# Fitting a minibinder to a bacterial PKD domain

The binder covered a surface of short strands and connecting loops on a PKD domain-containing protein from Bacteroidota. The 80-residue minibinder laid its N-terminal loop along one strand and rested two helices on the neighbouring surface. Every structure and outcome here came from computation, and none was measured in the laboratory.

Target sequence: MKNSILLFVLLLSLTLASCTKKTPEPVKIPDNNSDFAFLSLTAAKEVLVVGEQTDITATANGSGLTYEWTAPIGILSGEGKTIQFTACCEGDHPVTCKVKDSKGNSSEKTINIFANP

Starting binder: NQPKIRYQEKSEEQIEEQYHRLQRTIERLERELRQIDESSAEGRREAARLRERLRNAYRLKEIFEEMLEEFRRRRREQSQ

Modelled complex:
């Protein structure tokens, strides 16, 4: 049933693209696996109660990646791209990760973890 | 291979401040727990959740106390 809709859309796009572009955009997305990029800093749970723990994960591309974690409030446990964070106190807990590659590139991101009593 | 606590990134002053904030939260939770009417099933469930939060907070309080004792031990050794 949906195959007819796909064929209609394909025919429509063929007629609309007759003069404006010489070639479509490259089908391949630039391969960022070898390029340094800090893509995201995410937590399994961003709102906690005091004493509760969450995982926090840094997602990055590059070679020879290292991860430096800091948190002025609360407790960090572990190392690497995923660490455990424990909220100590009511309120905001900013958590920062700095990612570095083997070539000296670096980038940092900060996520906020909020804790209720 | 348990995750290592990274408390060495904090100053003694930061640990003291967070310890006092935690203690105030514990005291509030203890007061709340004492006020729950546990004669109902709803009250018992609320009390159970609060007891779990208190257990986690007490364990964290012990961690802060260990950190503070380490800083105080270092000061005593330096004064000799």
């Amino acid at each position: 049933m949906k195959n007819s809709i796909l064929l209609f859309v394909l025919l429509l796009s063929l007629t609309l693209a007759s003069c404006t572009k010489k070639t479509p955009e490259p089908v391949k997305i630039p391969d960022n696996n070898s390029d340094f990029a800090f893509l995201s800093l995410t937590a399994a749970k961003e709102v906690l109660v005091v004493g509760e723990q969450t995982d926090i994960t840094a997602t990055a591309n590059g070679s020879g990646l290292t991860y430096e974690w800091t948190a002025p409030i609360g407790i960090l446990s572990g190392e690497g791209k995923t660490i455990q964070f424990t909220a100590c106190c009511e309120g905001d807990h900013p958590v920062t990760c700095k990612v570095k590659d083997s070539k000296g590139n670096s980038s940092e991101k900060t996520i906020n973890i909020f804790a209720n009593p | 291979n348990q995750p290592k606590i990274r408390y060495q990134e904090k100053s003694e002053e930061q640990i003291e401040e967070q310890y006092h904030r935690l203690q105030r939260t514990i005291e509030r939770l203890e007061r709340e727990l004492r006020q729950i009417d546990e004669s109902s099933a709803e009250g018992r469930r609320e009390a159970a959740r609060l007891r779990e939060r208190l257990r986690n907070a007490y364990r964290l309080k012990e961690i802060f106390e260990e950190m503070l004792e380490e800083f105080r031990r270092r000061r005593r050794e330096q004064s000799q």

Below, residues spelled out in full belong to the binder, and three-letter names belong to the target unless marked otherwise. Each mutant was made from the best design so far and compared with it.

## The N-terminal loop and first helix

The first mutant changed proline 3 to aspartate, arginine 6 to lysine and glutamate 9 to aspartate. The proline had rested on Ser77, the arginine had paired backbones with Leu76, and the glutamate had grazed Trp69 and Thr70. It ranked about level and was not kept. Neither aspartate held a contact, but the lysine preserved the pairing, which uses main-chain atoms.

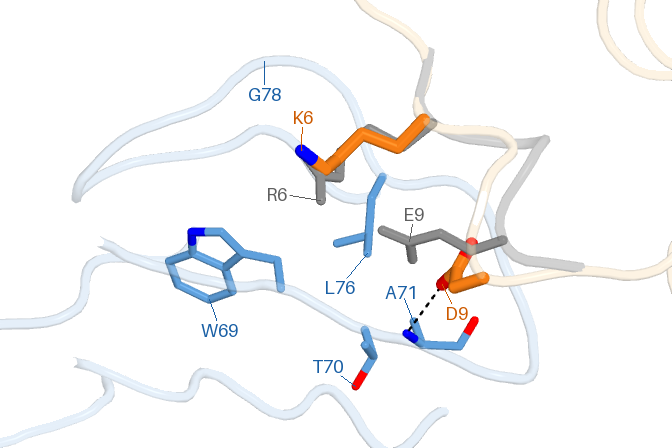
Arginine 6 to lysine and glutamate 9 to aspartate near Trp69, Thr70 and Leu76, with old side chains gray, new ones orange and target residues blue. The close-ups each come from a single predicted structure, whose polar contacts are dashed; the discussion ignores those that don't recur across predictions.

Next came lysine 4 to isoleucine, leucine 22 to lysine and threonine 25 to serine. The lysine had paired backbones with Gly78, the leucine had brushed Val50 and Cys88, and the threonine had leaned on Val50. This mutant ranked far worse. No reliable pose emerged, though a charge beside nonpolar Val50 may have been costly.

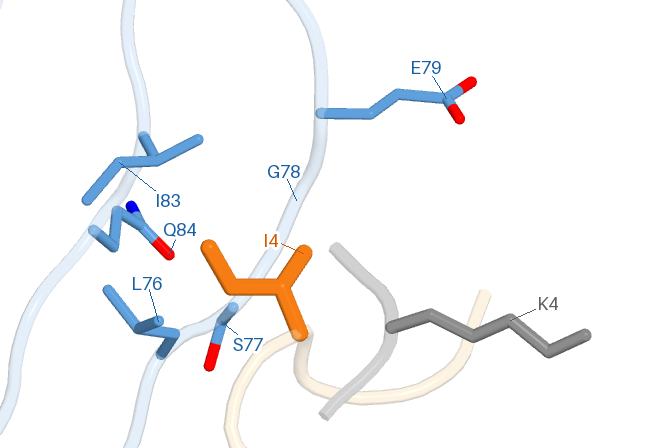
Lysine 4 to isoleucine near Gly78 and Glu79, overlaid on the earlier pose.

Another mutant combined arginine 6 to asparagine, glutamate 9 to histidine and threonine 25 to histidine, at the contacts with Leu76, Trp69 and Thr70, and Val50 respectively. It was superior by the score, and all three were carried forward. The asparagine kept the pairing, histidine 9 lay on Thr70 and hydrogen-bonded to Glu68, and histidine 25 reached both Val50 and Pro117. The rings probably covered more surface, but no single mutation could be credited.

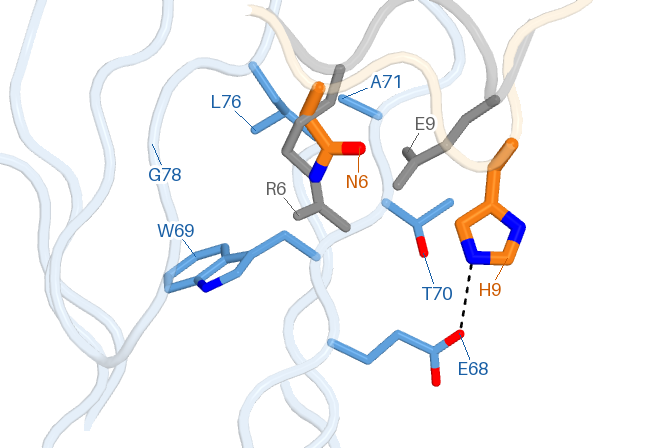
Arginine 6 to asparagine and glutamate 9 to histidine near Glu68, Thr70 and Leu76.

Lysine 4 to threonine and asparagine 6 to methionine altered both backbone-paired positions. With them came glutamine 18 to leucine, whose old side chain had bonded to the Pro72 and Gly74 backbone and touched Ile73, Cys88 and Cys89. The mutant was far inferior by the score. Both pairings vanished, and the leucine touched only Cys88. Lacking an amide, it could not bond to the target's loop, a likely part of the cost.

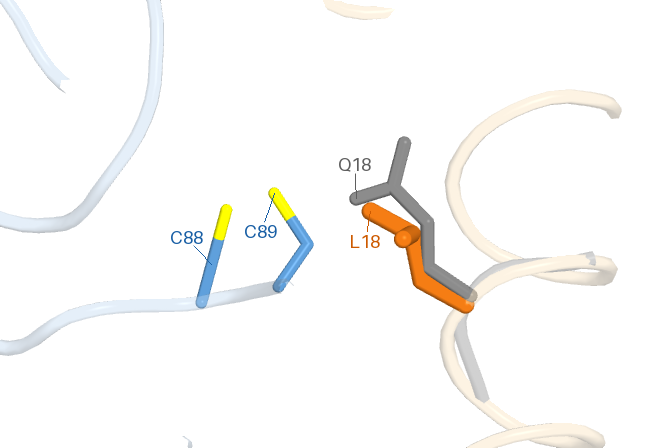
Glutamine 18 to leucine beside Cys88 and Cys89, with the old binder laid onto the new pose.

Isoleucine 5 to leucine was paired with lysine 10 to glutamine. The isoleucine had skimmed Ile75, Leu76 and Ser77, while the lysine had bonded to the Ala71 and Gly74 backbone. The pair ranked better and was kept. Leucine's contacts stayed light, but glutamine retained both bonds and settled against Pro72. The binder's Asn6 and His9 gained bonds to the Trp69 and Ala71 backbone, suggesting a better-seated loop, although the Glu68 bond was lost.

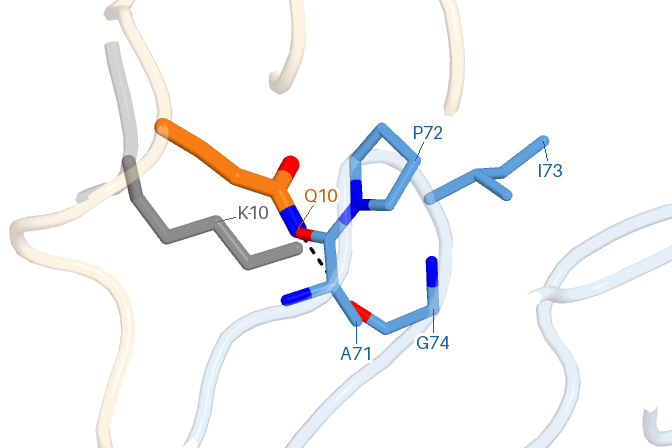
Lysine 10 to glutamine beside Ala71, Pro72 and Gly74.

## The target's loops around Pro72 and Glu90

Histidine 9 to serine, arginine 28 to valine and leucine 60 to phenylalanine were tried together. These residues had respectively engaged Thr70 and Ala71, formed a salt bridge with Glu90, and nestled against Thr86 and Cys88. The result ranked far worse, with no dependable pose. Valine could not form a salt bridge, but the cause remained unresolved.

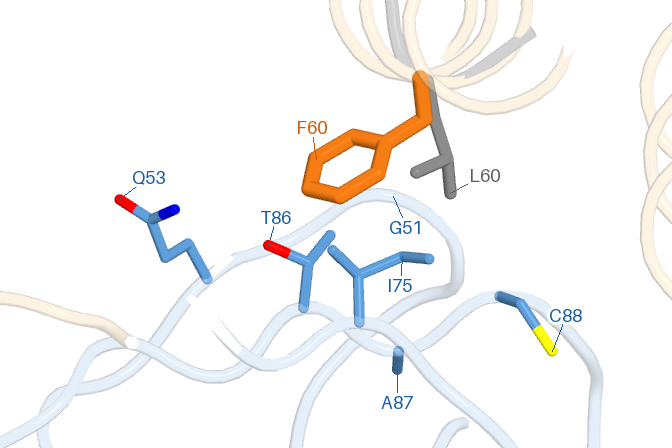
Leucine 60 to phenylalanine near Thr86 and Cys88, overlaid on the earlier pose.

The following mutant carried proline 3 to glutamate, asparagine 6 to leucine and histidine 25 to tryptophan. The proline had touched Ser77, the asparagine Trp69 and Leu76, and the histidine Val50 and Pro117. By the score it was far inferior. Tryptophan kept both partners, but leucine lost the Trp69 bond and the binder's His9 left Ala71. The loop may have loosened without a polar side chain at position 6.

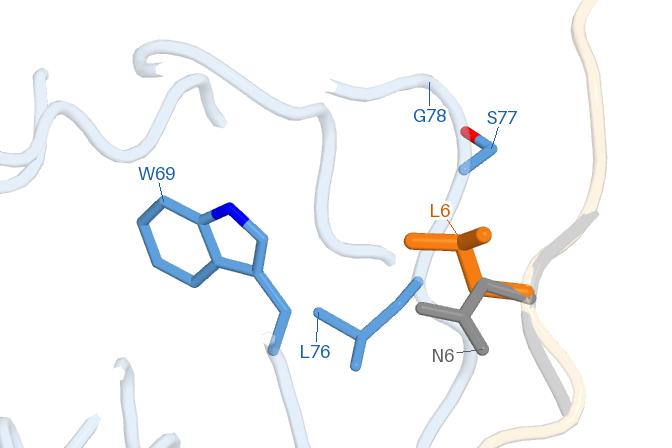
Asparagine 6 to leucine beside Trp69 and Leu76.

Proline 3 to methionine, at Ser77, came with glutamine 10 to phenylalanine and phenylalanine 64 to tyrosine. The glutamine had bonded to Ala71 and Gly74, and the phenylalanine had covered Ile75 and Cys88. This set ranked far worse. Methionine reached Gly78, but the new ring at 10 lay on Ile73 and Gly74 without hydrogen bonds, and tyrosine hardly met its partners. Polarity was plausibly mismatched at both aromatic sites.

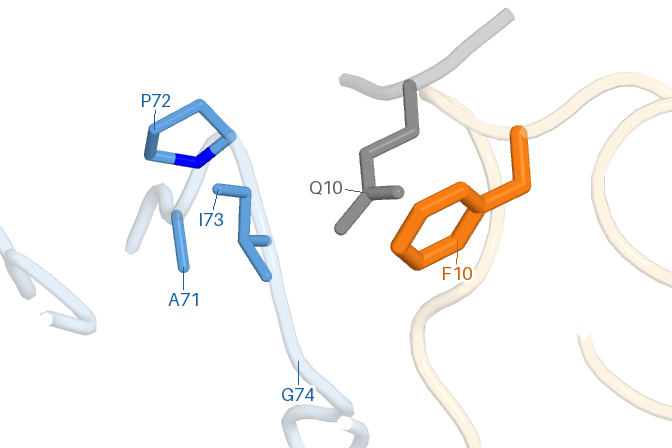
Glutamine 10 to phenylalanine beside Ala71, Ile73 and Gly74.

Then came histidine 9 to glycine, histidine 25 to tyrosine and glutamate 27 to aspartate. The first histidine had held Thr70 and Ala71, the second Val50 and Pro117, and the glutamate nothing steadily. The mutant ranked worse. Glycine made no lasting contact, tyrosine missed Pro117, and the Gly78 pairing disappeared. Glycine's flexibility may have unsettled the loop.

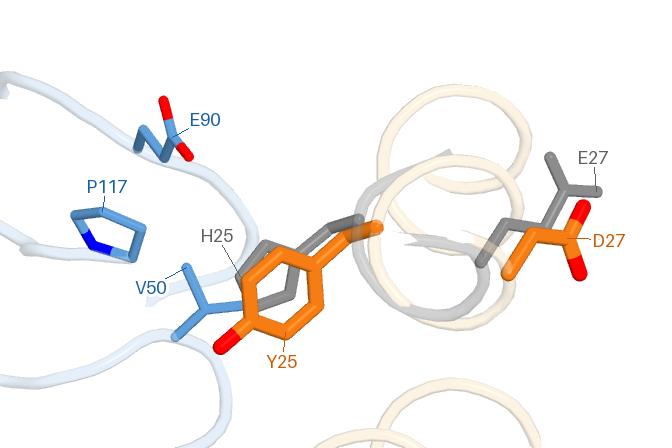
Histidine 25 to tyrosine and glutamate 27 to aspartate near Val50, Glu90 and Pro117.

Asparagine 6 to aspartate, at Trp69 and Leu76, accompanied arginine 21 to tyrosine. The arginine had rested on Cys89 and bonded to the Glu90 backbone. The combination proved far inferior by the score. Tyrosine added contacts with Glu90, whereas aspartate kept only the backbone pairing. Adding a negative charge and removing a positive one probably suited this acidic surface poorly.

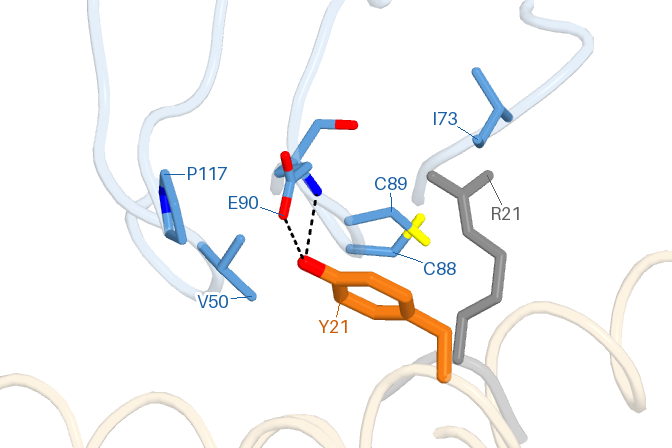
Arginine 21 to tyrosine beside Cys89 and Glu90.

## Ile75 and the strand edge

A further mutant changed glutamine 2 to proline, glutamate 66 to methionine and methionine 67 to isoleucine. Only the methionine had held a steady contact, with Ile75. It ranked better, and all three were retained. Positions 2 and 66 still lacked contacts and isoleucine merely brushed Ile75, so local packing did not explain the gain. The binder's Lys4 did acquire a salt bridge with Glu79, which may have helped.

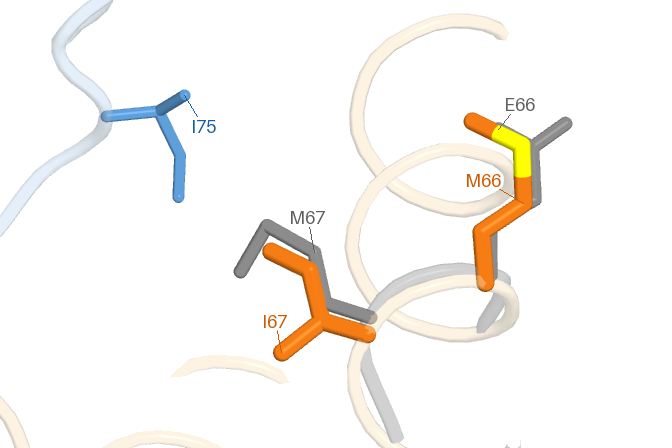
Methionine 67 to isoleucine and glutamate 66 to methionine, shown with Ile75.

Lysine 4 to leucine, leucine 5 to lysine and glutamine 10 to leucine followed. The lysine had engaged Gly78 and Glu79, the leucine had skimmed Ile75 through Ser77, and the glutamine had bonded to Ala71 and Gly74. The mutant ranked far worse. Position 4 lost contact, position 10 kept only Pro72, and the Leu76 pairing broke. Removing two polar anchors apparently freed the loop.

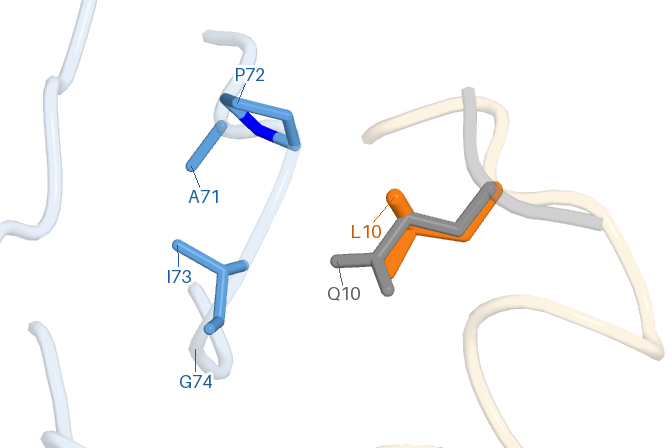
Glutamine 10 to leucine beside Ala71, Pro72 and Gly74.

Asparagine 6 to glutamine and histidine 9 to asparagine came with leucine 60 to alanine. The old residues had met Trp69 and Leu76, Thr70 and Ala71, and Thr86 and Cys88 respectively. The score was essentially unchanged, and the best design so far stayed. Glutamine traded the Trp69 bond for one to Gly78, and asparagine kept the Ala71 bond. Alanine touched Gly51 while the binder's Ile63 took over Thr86, so replacement contacts seemed to compensate.

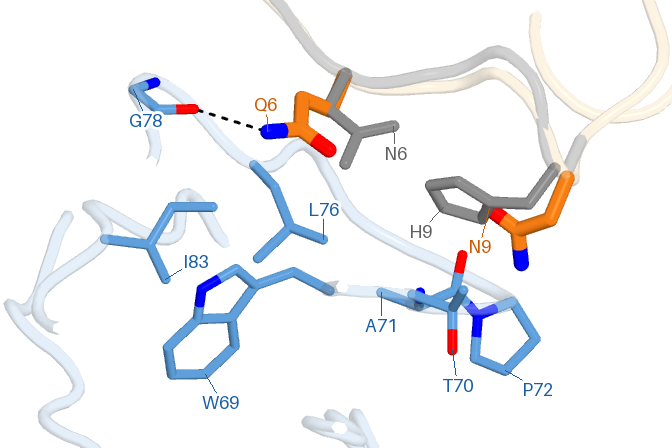
Asparagine 6 to glutamine and histidine 9 to asparagine near Trp69, Ala71 and Gly78.

Asparagine 6 to leucine, histidine 9 to aspartate and glutamine 10 to phenylalanine replaced side chains bonded to the backbone of Trp69, Ala71 and Gly74. This design was far inferior by the score and could not be placed confidently. All three hydrogen-bond donors were gone, which likely left the loop poorly anchored.

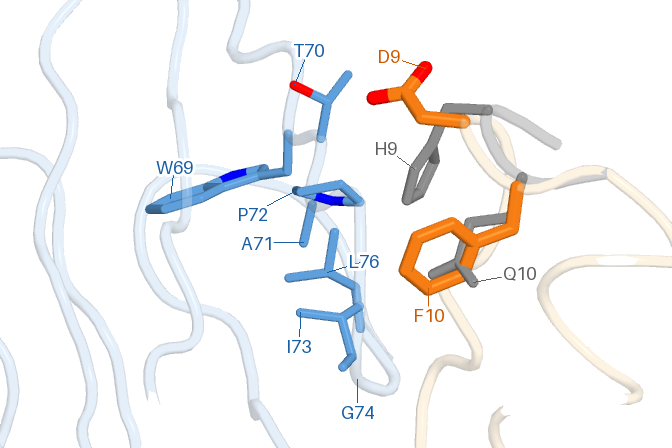
Glutamine 10 to phenylalanine and histidine 9 to aspartate near Thr70, Ala71 and Gly74, overlaid on the earlier pose.

Histidine 9 to tyrosine was combined with glutamine 18 to phenylalanine. The histidine had bonded to Ala71, and the glutamine to Gly74 while touching Ile73, Cys88 and Cys89. The mutant ranked far worse. The new rings lay on Trp69 and Thr70, and on Ile73 and Cys88, but both bonds were lost. Nonpolar contact seemingly could not replace them.

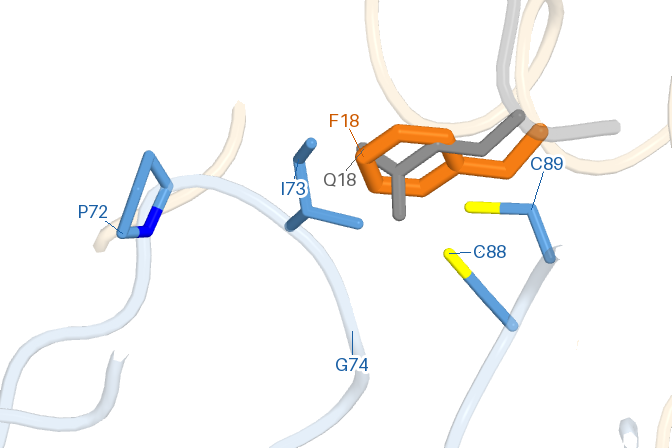
Glutamine 18 to phenylalanine beside Ile73, Gly74 and Cys88.

## The patch around Thr86 and Cys88

Glutamine 14 to alanine, leucine 60 to phenylalanine and isoleucine 63 to tyrosine altered a faint contact with Pro72, packing against Thr86 and Cys88, and packing against Ile75. The mutant was inferior by the score. Phenylalanine additionally reached Ile75 and Ala87, but alanine and tyrosine held no contacts. The larger rings may have competed for space.

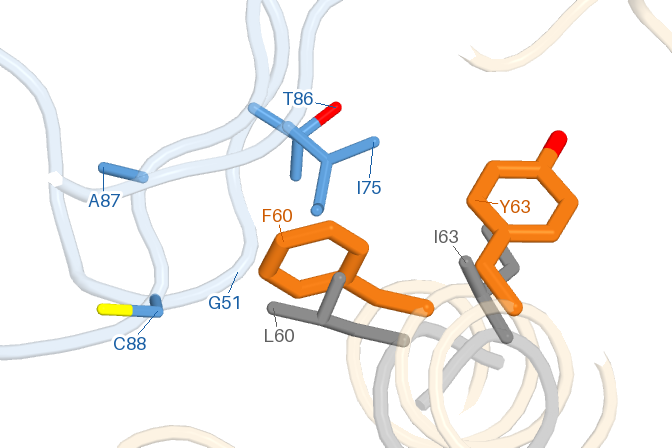
Leucine 60 to phenylalanine and isoleucine 63 to tyrosine near Ile75, Thr86 and Cys88.

Leucine 5 to glutamine and histidine 9 to tyrosine were joined by leucine 60 to arginine. The old residues had brushed the Leu76 strand, held Thr70 and Ala71, and covered Thr86 and Cys88. It ranked far worse and yielded no trustworthy pose. Burying a charge against this uncharged patch was one possible reason.

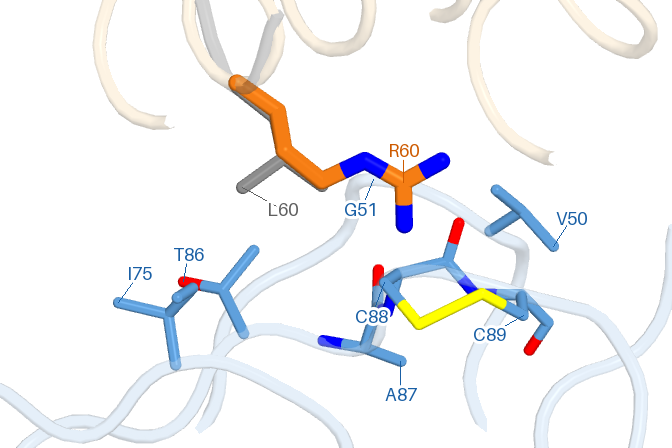
Leucine 60 to arginine near Thr86 and Cys88, overlaid on the earlier pose.

Leucine 60 to tryptophan, at the same patch, came with isoleucine 67 to alanine, where the contact with Ile75 had been slight. The pair was far inferior by the score, and its placement was uncertain. Tryptophan may have been too bulky, though the alanine could also have contributed.

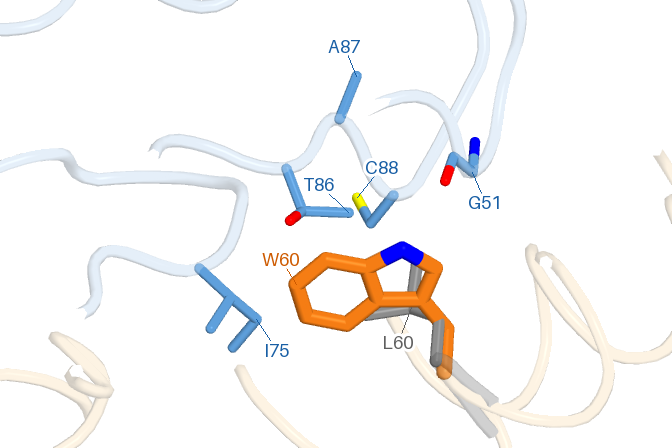
Leucine 60 to tryptophan near Ile75, Thr86 and Cys88, overlaid on the earlier pose.

Proline 3 to glutamine, lysine 4 to asparagine and leucine 60 to phenylalanine changed residues that had grazed Ser77, engaged Gly78 and Glu79, and covered Thr86 and Cys88. This mutant ranked far worse. Glutamine made no steady contact, and asparagine kept the pairing without the salt bridge. Phenylalanine again touched more residues, so the lost charge or crowding may have outweighed the extra contact.

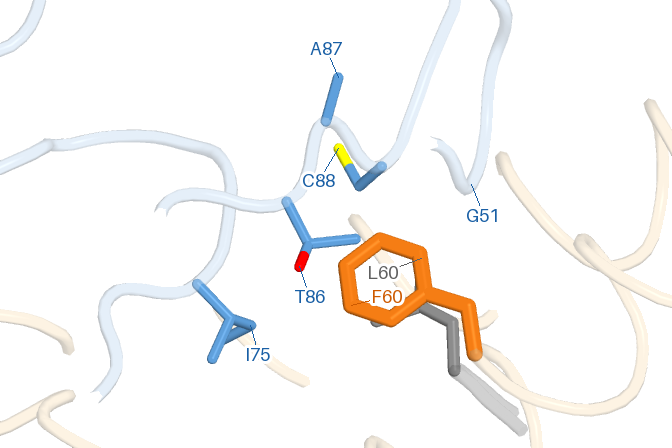
Leucine 60 to phenylalanine beside Ile75, Thr86, Ala87 and Cys88.

## The whole interface

The best design overall carried Pro2, Leu5, Asn6, His9, Gln10, His25, Met66 and Ile67 as its new binder residues. It ranked far better than the start, with a confidently predicted interface.

Final binder: NPPKLNYQHQSEEQIEEQYHRLQRHIERLERELRQIDESSAEGRREAARLRERLRNAYRLKEIFEMILEEFRRRRREQSQ

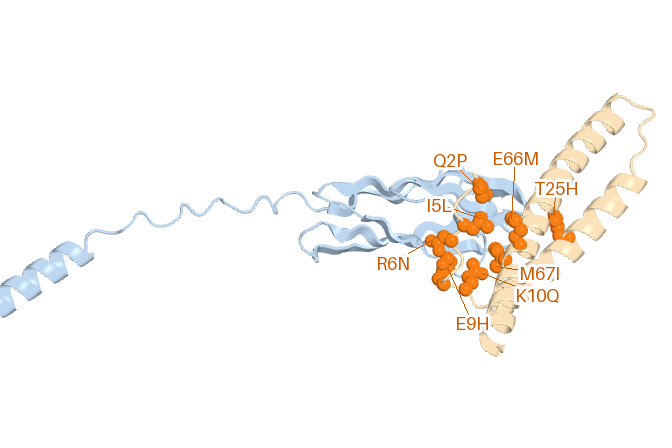
The final complex, with the target pale blue, the binder pale orange and side chains that differ from the start as orange spheres.

Mutations always came in groups, so preferences at single positions remained inferences. The predictions favored a binder loop paired with the backbone of Leu76 and Gly78, with lysine at position 4 facing Glu79. They favored uncharged hydrogen-bond donors for the exposed backbone from Trp69 to Gly78: asparagine or glutamine at 6, histidine or asparagine at 9, and glutamine at 10 and 18.

On the helices, the predictions favored arginine at 21 beside Cys89 and Glu90, histidine at 25 across Val50 and Pro117, and the unchanged arginine 53 against Val49 and Pro117. Nonpolar side chains suited the patch of Ile75, Thr86 and Cys88: leucine or possibly alanine at 60, isoleucine at 63 and phenylalanine at 64. They argued against replacing the polar anchors with hydrophobic residues, putting an acid at 6, or placing an aromatic ring or a charge at 60, even when the new side chain touched more of the target.